Engineer: The target is a Knr4/Smi1-like domain-containing protein from Acinetobacter, possibly just one domain of it: MDVINKIKSKLQKQNVSLNTPATWQEILAFEYKYQVKLSPILRTYFLEFNGIANRDMDDNYFTFLSLADFQLFESISSYYDKDKHLYPNCFVFSDYLVWCWGYVVQLDQLGLDGVVYHVGGSSKRKIADSFTAFLQQYLIDSNELL

The starting design is an 87-residue minibinder: MRKRKKSKVPKRELEILQSDPGEKWDFLIELGEEVKEKSKDEEAKEILEFIQKFASKVKSGEEISEEEVIKLLEKLRKLQKLDAKIN

The predicted pose of the binder on its target:
């Protein structure tokens, strides 16, 4: 069972509703708009699970955002993070405990499995070497993500 | 509201909220004000008032019960949902 399916099962056991999956057309439109290529794991994430419905949180206060809400970090309000300009090509996919901090994934034109950063707090740092690694740590409730 | 597992103590979440010397509380209040102005849901006003009162207790060092922490977390969940609807 791949990491996406395991996360879906974890959330279903918590009675967390998921968003309607994104379509291929929506993926292509996103990639064209931002001139990026999503990694295979990010495509699977949006096509199969597409985040938690109604901006809800899981039992550990993580959100997971849909493709429609997947925003360029530089474009969000400075109110969430005044240093957002230091992280070009990063997109917000999750926050913890109502933006006590956020998580962004770096995208590129090659479709590489991008680095994940911990942002929105007083100290920003790399939190995972890839989106896959982030999801694996999330699945086991790793304190490394906090 | 979905049934919640009782595997995690709310104290950790409060400690995280308190670790910032006021900035996170100012953020939550500003978010609540934006949601109250833009949302038609009357609960937005109640949520903002609860957050303001809670933040005041934290800043004054007043004792906070486990029940109050649980209520805060429920209010924050609702606030985030309302914010998503207006953005």
């Amino acid at each position: 069972m791949d990491v996406i399916n395991k996360i879906k099962s974890k959330l279903q056991k918590q009675n967390v509703s998921l968003n309607t999956p994104a379509t291929w057309q929506e993926i292509l439109a996103f990639e064209y708009k931002y001139q990026v290529k999503l990694s295979p794991i990010l495509r699977t994430y949006f096509l199969e699970f597409n985040g938690i419905a109604n901006r809800d949180m899981d039992d550990n206060y993580f959100t997971f955002l849909s493709l429609a809400d997947f925003q360029l970090f530089e474009s969000i309000s400075s109110y969430y993070d005044k240093d957002k300009h230091l992280y070009p090509n990063c997109f917000v996919f999750s926050d913890y405990l109502v933006w006590c901090w956020g998580y962004v994934v770096q995208l590129d034109q090659l479709g590489l499995d991008g680095v994940v950063y911990h942002v929105g707090g007083s100290s920003k740092r790399k939190i995972a070497d890839s989106f896959t690694a982030f999801l694996q740590q999330y699945l086991i409730d790793s304190n490394e993500l906090l | 509201m979905r049934k919640r597992k009782k595997s995690k103590v709310p104290k950790r979440e409060l400690e995280i909220l308190q670790s910032d010397p006021g900035e996170k509380w100012d953020f939550l209040i500003e978010l609540g004000e934006e949601v109250k102005e833009k949302s038609k849901d009357e609960e937005a006003k109640e949520i903002l008032e609860f957050i303001q009162k809670f933040a005041s207790k934290v800043k004054s060092g007043e004792e906070i019960s486990e029940e109050e922490v649980i209520k805060l977390l429920e209010k924050l969940r609702k606030l985030q949902k309302l914010d998503a609807k207006i953005n």

Where does it sit?

Analyst: It covers the target's loop from N54 to D59, nearby Y61, the largely hydrophobic stretch from D95 to W101, and Y79 on a helix. All structures and outcomes here come from a structural model, so they are plausible predictions that no measurement has checked.

Engineer: How does a binder mutant with L31I in helix 3 and R77I in helix 5 fare?

Analyst: L31 grazes target Y79, Y80 and V98, while R77 rests on target M57 and hydrogen-bonds to the backbone of M57 and D58. The mutant ranks worse, so the start remains the incumbent. No reliable pose emerges, but isoleucine cannot make arginine's side-chain hydrogen bonds, which may matter.

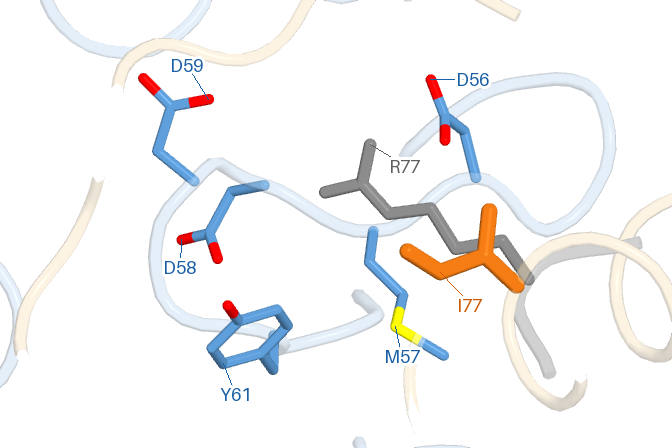
R77I is shown near target D56, M57, D58, D59 and Y61, with the old side chain gray, the new orange and target residues blue. Here and below, any dashes link polar atoms that lie close in one sampled model; the description keeps to bonds found in a majority of the models.

Engineer: What about L76N and K81Y, both in helix 5?

Analyst: L76 touches target V98, and K81 forms a salt bridge with target D56. The calculation disfavors this pair and cannot place it with confidence. Losing either a hydrophobic contact or a charge pair could be responsible.

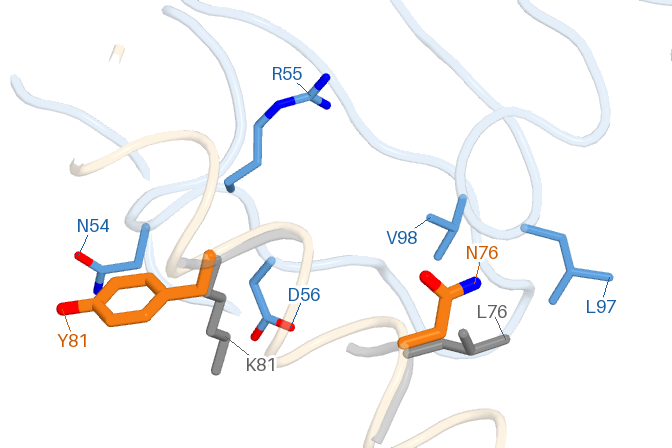
L76N and K81Y are overlaid on the earlier pose beside target N54, R55, D56, L97 and V98.

Engineer: And I16M, E30V and A84W?

Analyst: I16, in helix 2, lies against target Y96, L97 and W101. E30 meets target Y79, and A84 meets target R55. The ranking is about the same, and the incumbent stays. M16 keeps only target W101, V30 skims target Y79, and W84 reaches target V98. Gains and losses may cancel.

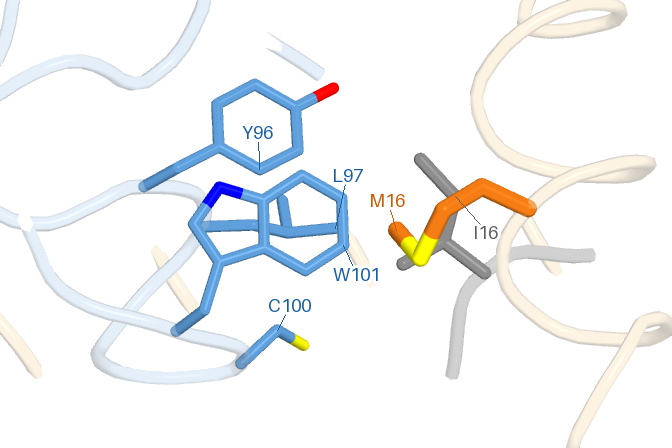
I16M appears with target Y96, L97, C100 and W101.

Engineer: What if I16Y comes with Q80L?

Analyst: I16 has those same partners. Q80, in helix 5, contacts target R55 and V98 and hydrogen-bonds to D95. This mutant roughly ties with the incumbent and is not kept. It adopts a different pose in which neither new residue steadily touches the target, so the contacts don't explain the tie.

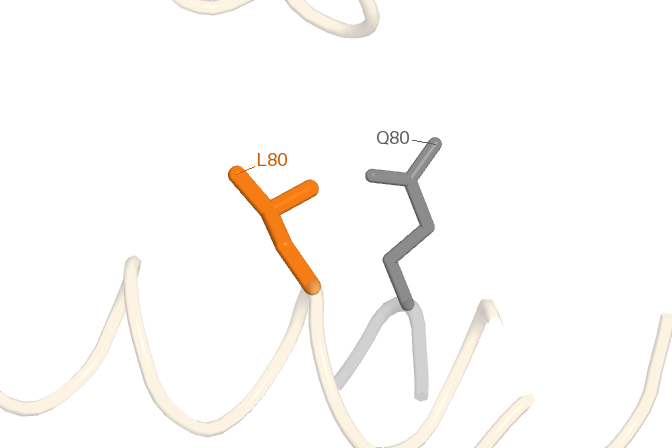
Q80L is shown with the old binder overlaid on the new pose.

Engineer: How about E13R with K81G?

Analyst: E13, in helix 2, leans on target Y61 and L97, and K81 pairs with target D56. By the model, this mutant is far less likely to bind. Its placement is uncertain, but glycine removes the charge and may loosen the helix, while arginine may be too bulky at 13.

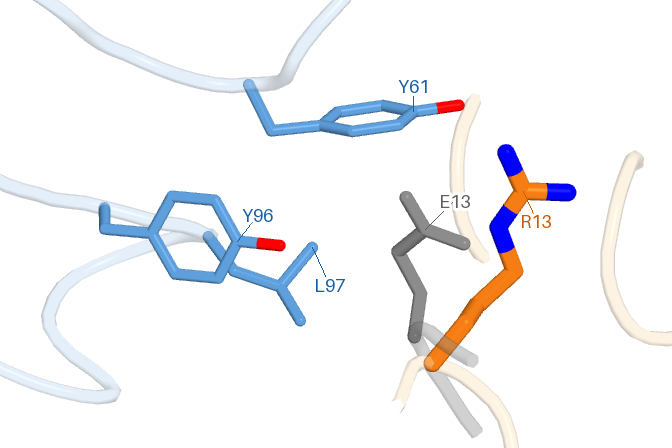
E13R is overlaid on the earlier pose near target Y61, Y96 and L97.

Engineer: What do I16V, L31I and Q80N do?

Analyst: I16 contacts target Y96, L97 and W101, L31 is marginal, and Q80 contacts target R55, D95 and V98. The mutant ranks better and becomes the incumbent. V16 adds target C100, I31 stays marginal, and N80 hydrogen-bonds to the target's R55 backbone instead of D95. Binder R12 also gains a salt bridge to target D141. Shorter side chains may seat better, though no mutation can be credited alone.

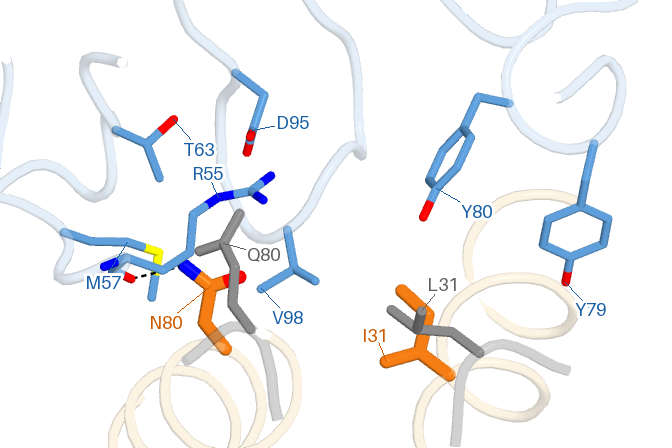
Q80N and L31I appear among target R55, M57, T63, Y79, Y80, D95 and V98.

Engineer: From there, what about R2K, Q52K and R77W?

Analyst: R2, in helix 1, makes a backbone hydrogen bond to target N15, and Q52, in helix 4, has no stable partner. R77 now pairs with target D56 besides bonding to the loop backbone. This combination is disfavored by the calculation. K2 disengages, K52 stays free, and W77 lies on target M57, D58 and Y61. Packing probably cannot replace the polar bonds lost.

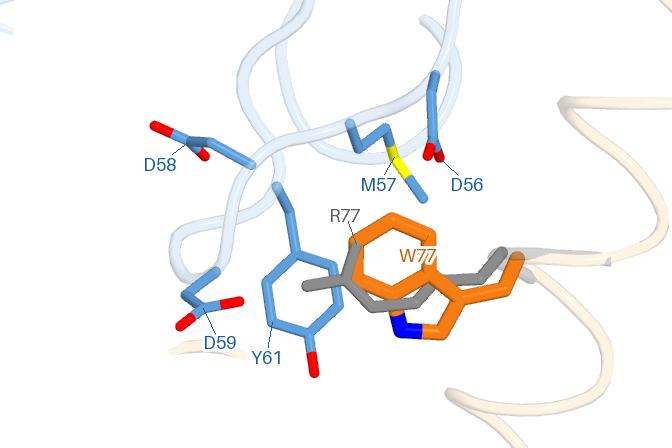
R77W is drawn beside target D56, M57, D58, D59 and Y61.

Engineer: And E13I with N80S?

Analyst: E13 touches target Y61 and L97, while N80 touches target R55 and V98. The mutant ranks far worse. In a shifted pose, I13 meets target Y96 and L97, and S80 keeps the backbone bond but loses target V98. Binder R12 releases target D141 and N143. Serine may be too small, or isoleucine may displace helix 2.

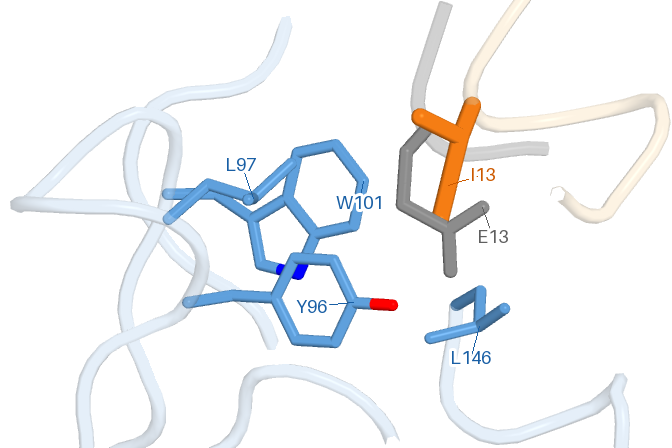
E13I appears near target Y96, L97, W101 and L146, with the old binder overlaid on the new pose.

Engineer: What happens with R4M and N80W?

Analyst: R4, in helix 1, bonds to the target's Q14 backbone and pairs with D59. N80 bonds to the target's R55 backbone. The calculation favors this mutant, and both mutations carry forward. M4 has no lasting contact, but W80 spreads across target R55, M57, D95 and V98 and hydrogen-bonds to D95. Binder D83 gains a salt bridge to target R55. Tryptophan's broad ring and NH donor plausibly suit this mixed surface, though its effect is not isolated.

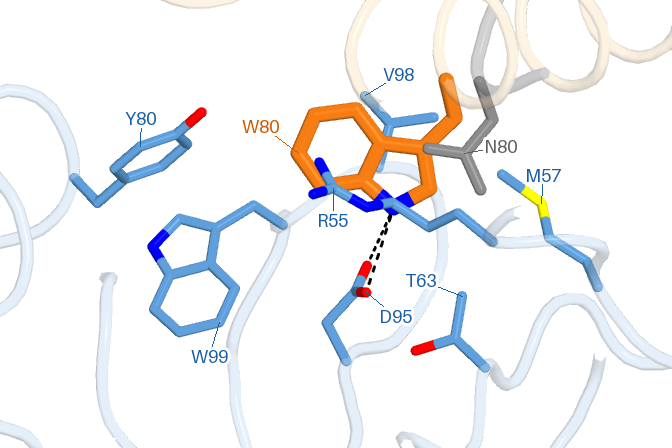
N80W is shown among target R55, M57, T63, Y80, D95, V98 and W99.

Engineer: How do E13I, L73I and D83G compare?

Analyst: E13 rests on target Y61 and L97. In helix 5, L73 touches target Y61 and D83 pairs with target R55. They rank worse. The pose moves, with I13 contacting target Y96, L97, C100 and W101 and I73 adding target L97, while G83 loses the salt bridge. The added packing may not repay that loss or glycine's flexibility.

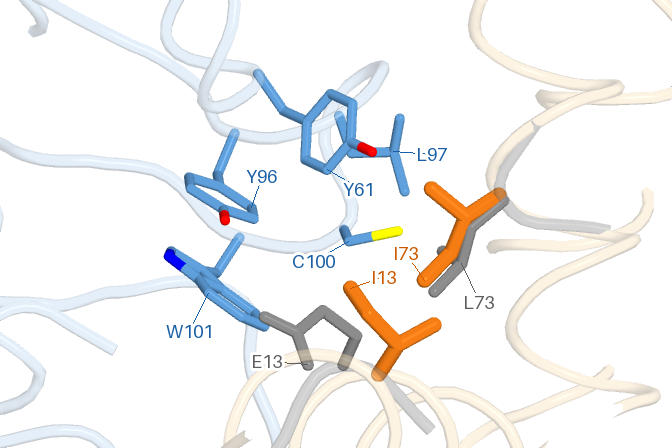
E13I and L73I appear with target Y61, Y96, L97, C100 and W101, the old binder overlaid on the new pose.

Engineer: What about L28H and K81R?

Analyst: L28, in helix 3, sits against target V98, and K81 pairs with target D56. Binding is far less likely, by the model. H28 hydrogen-bonds to the target's L97 and V98 backbone, but R81 only brushes target N54 and D56, and binder W80 loses target D95. The new bonds apparently do not offset the disturbance along helix 5.

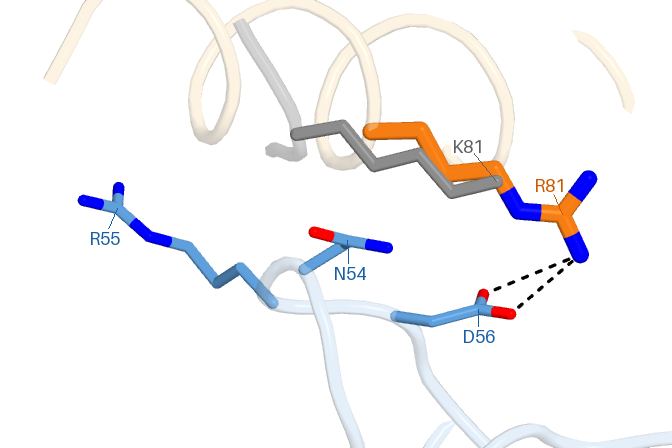
K81R is drawn with target N54, R55 and D56.

Engineer: And E30L with K81E?

Analyst: E30, in helix 3, contacts target Y79, and K81 has its salt bridge to target D56. The pair is strongly disfavored by the calculation. The binder shifts, L30 hardly reaches target Y79, and E81 has no steady partner. Repulsion between glutamate and the acidic loop is a likely contributor.

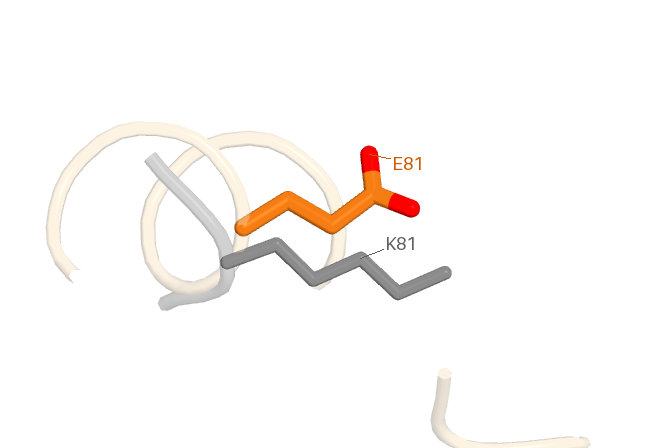
K81E is shown with the old binder overlaid on the new pose.

Engineer: What comes of E13A and D83Y?

Analyst: E13 lies on target Y61 and L97, and D83 pairs with target R55. This mutant is more likely to bind, by the model, and becomes the incumbent. The pose adjusts so that A13 nestles against target Y96, C100 and W101. Binder P10 gains target Y61 and Y96, and binder R12 gains target W101, while Y83 merely grazes target R55. Alanine may let helix 2 approach more closely, although D83Y could contribute.

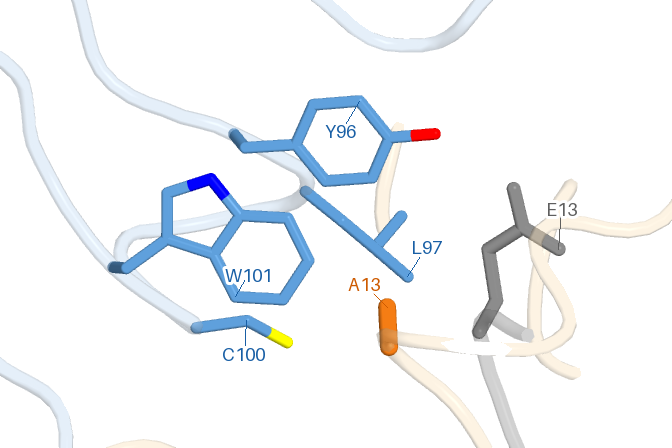
E13A appears beside target Y96, L97, C100 and W101, with the old binder overlaid on the new pose.

Engineer: How about W80N and A84G?

Analyst: W80 now spans target R55, M57, D95, V98 and W99, and A84, a helical turn along, touches target N54 and R55. The mutant ranks far worse. N80 hydrogen-bonds to target T63 and the R55 backbone but misses D95 and W99. G84 makes little contact, and binder A13 loses its packing. Reduced bulk on helix 5 may unsettle the wider interface.

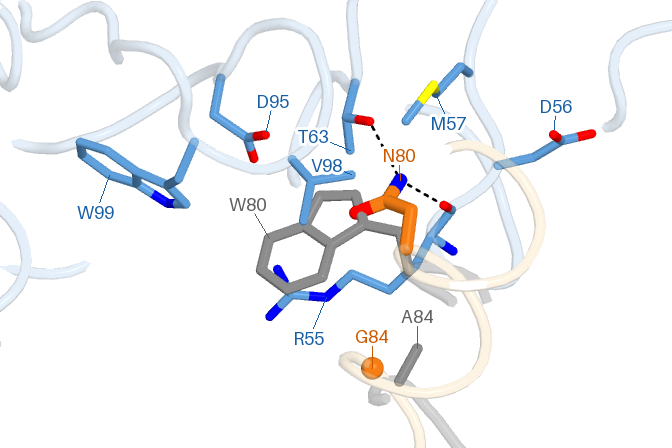
W80N and A84G are shown with target R55, D56, M57, T63, D95, V98 and W99.

Engineer: What do L28F and L76M give?

Analyst: L28 contacts target V98, and L76 now contacts target L97. The calculation disfavors the change. Both new residues settle on target V98 in a shifted pose, while binder P10 loses target Y61 and binder A13 loses target Y96 and C100. Larger or longer side chains here may lever helix 2 away.

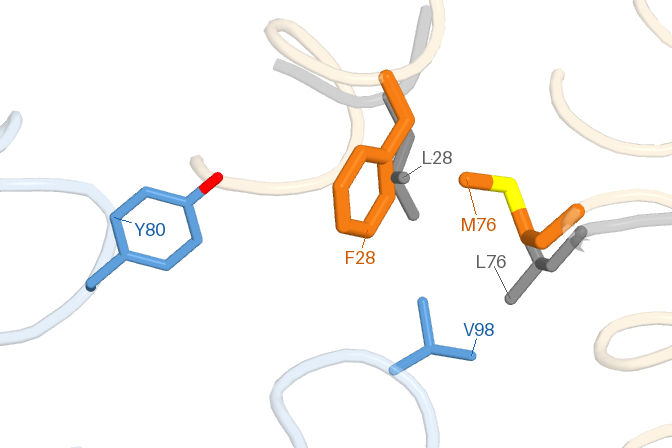
L76M and L28F appear near target Y80 and V98, with the old binder overlaid on the new pose.

Engineer: And W80N together with K81R?

Analyst: W80 has its broad contact and hydrogen bond to target D95, and K81 pairs with target D56. By the model, this mutant is much less likely to bind. The pose shifts, and N80 touches only target R55. R81 retains the salt bridge, which suggests that charge alone cannot make up for the missing ring.

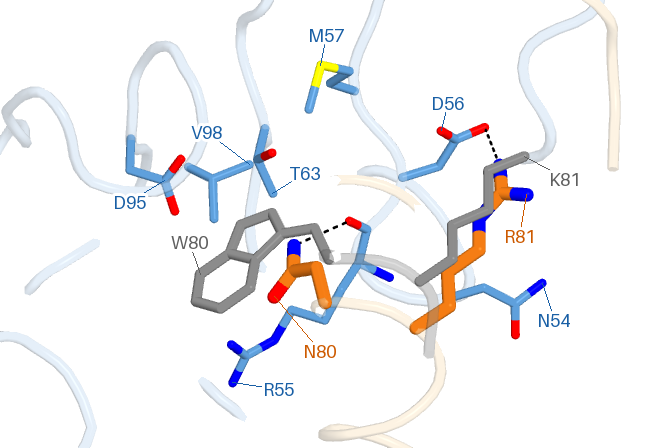
W80N and K81R are drawn among target N54, R55, D56, M57, T63, D95 and V98.

Engineer: What about P10Y with W80Q?

Analyst: P10, in a binder loop, rests on target Y61 and Y96, while W80 bridges the target's R55 loop and D95 region. The result ranks far worse. With the binder displaced, Y10 just skims target Y61. Q80 bonds to target T63 and the R55 backbone but lacks D95 and W99, and binder A13 loses its partners. Lost packing at either mutated position could explain this.

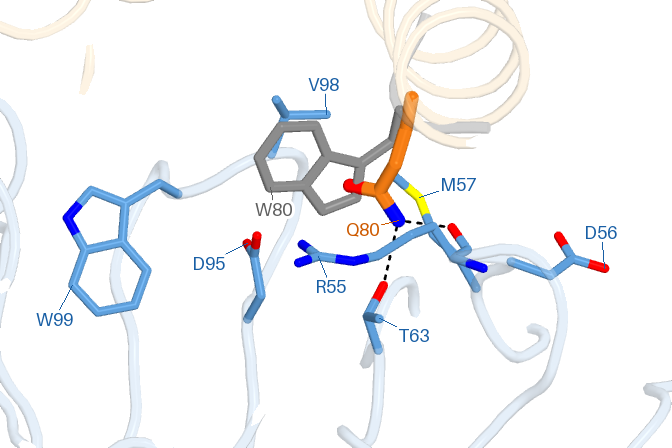
W80Q is shown beside target R55, D56, M57, T63, D95, V98 and W99.

Engineer: How do R77L and A84G fare?

Analyst: R77 hydrogen-bonds to the target's M57 and D58 backbone, and A84 touches target N54 and R55. The calculation strongly disfavors them. In an altered pose, L77 lies on target M57 and V98 without those bonds, and G84 loses steady contact. Helix 5 probably has a poorer hold on the loop.

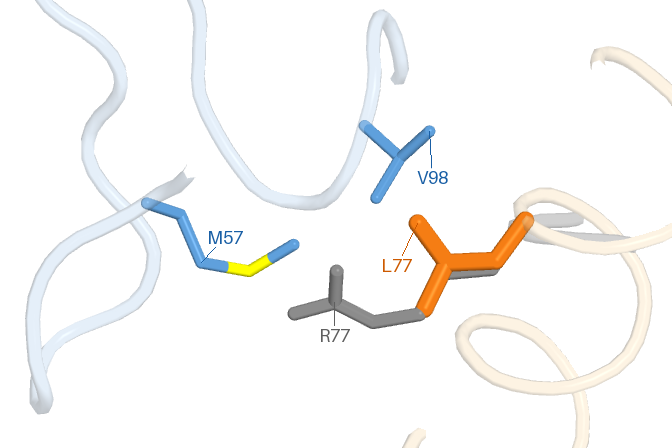
R77L appears with target M57 and V98, the old binder overlaid on the new pose.

Engineer: Which design is best overall?

Analyst: The incumbent carrying R4M, E13A, I16V, L31I, Q80W and D83Y ranks far better than the start, and its interface is predicted with confidence. Its sequence is: MRKMKKSKVPKRALEVLQSDPGEKWDFLIEIGEEVKEKSKDEEAKEILEFIQKFASKVKSGEEISEEEVIKLLEKLRKLWKLYAKIN

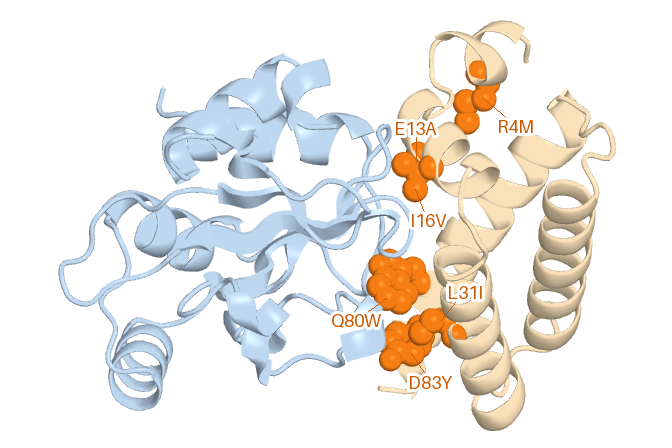
The final complex shows the target in pale blue and the binder in pale orange, with side chains that differ from the start as orange spheres.

Engineer: So what does this target want from a binder?

Analyst: On helix 5, the predictions favor tryptophan at 80, covering target R55, M57, V98 and W99 while hydrogen-bonding to D95. Around it, they favor arginine at 77 for the target's M57 and D58 backbone, lysine at 81 for target D56, and alanine at 84 against target N54 and R55.

Against the target's Y96 to W101 stretch, they favor compact nonpolar binder residues: proline at 10, alanine at 13, valine at 16, and leucines at 28, 73 and 76. Position 16 seems fairly tolerant. Binder K24 adds hydrogen bonds to the target backbone and binder F27 adds aromatic packing, though neither is varied.

Mutations come in groups, so individual preferences remain inferences. With that caution, the predictions disfavor replacing binder R77 or K81, even with arginine at 81, and trading W80 for a smaller polar residue. They also disfavor arginine or isoleucine at 13, larger rings at 28, and glycine in helix 5.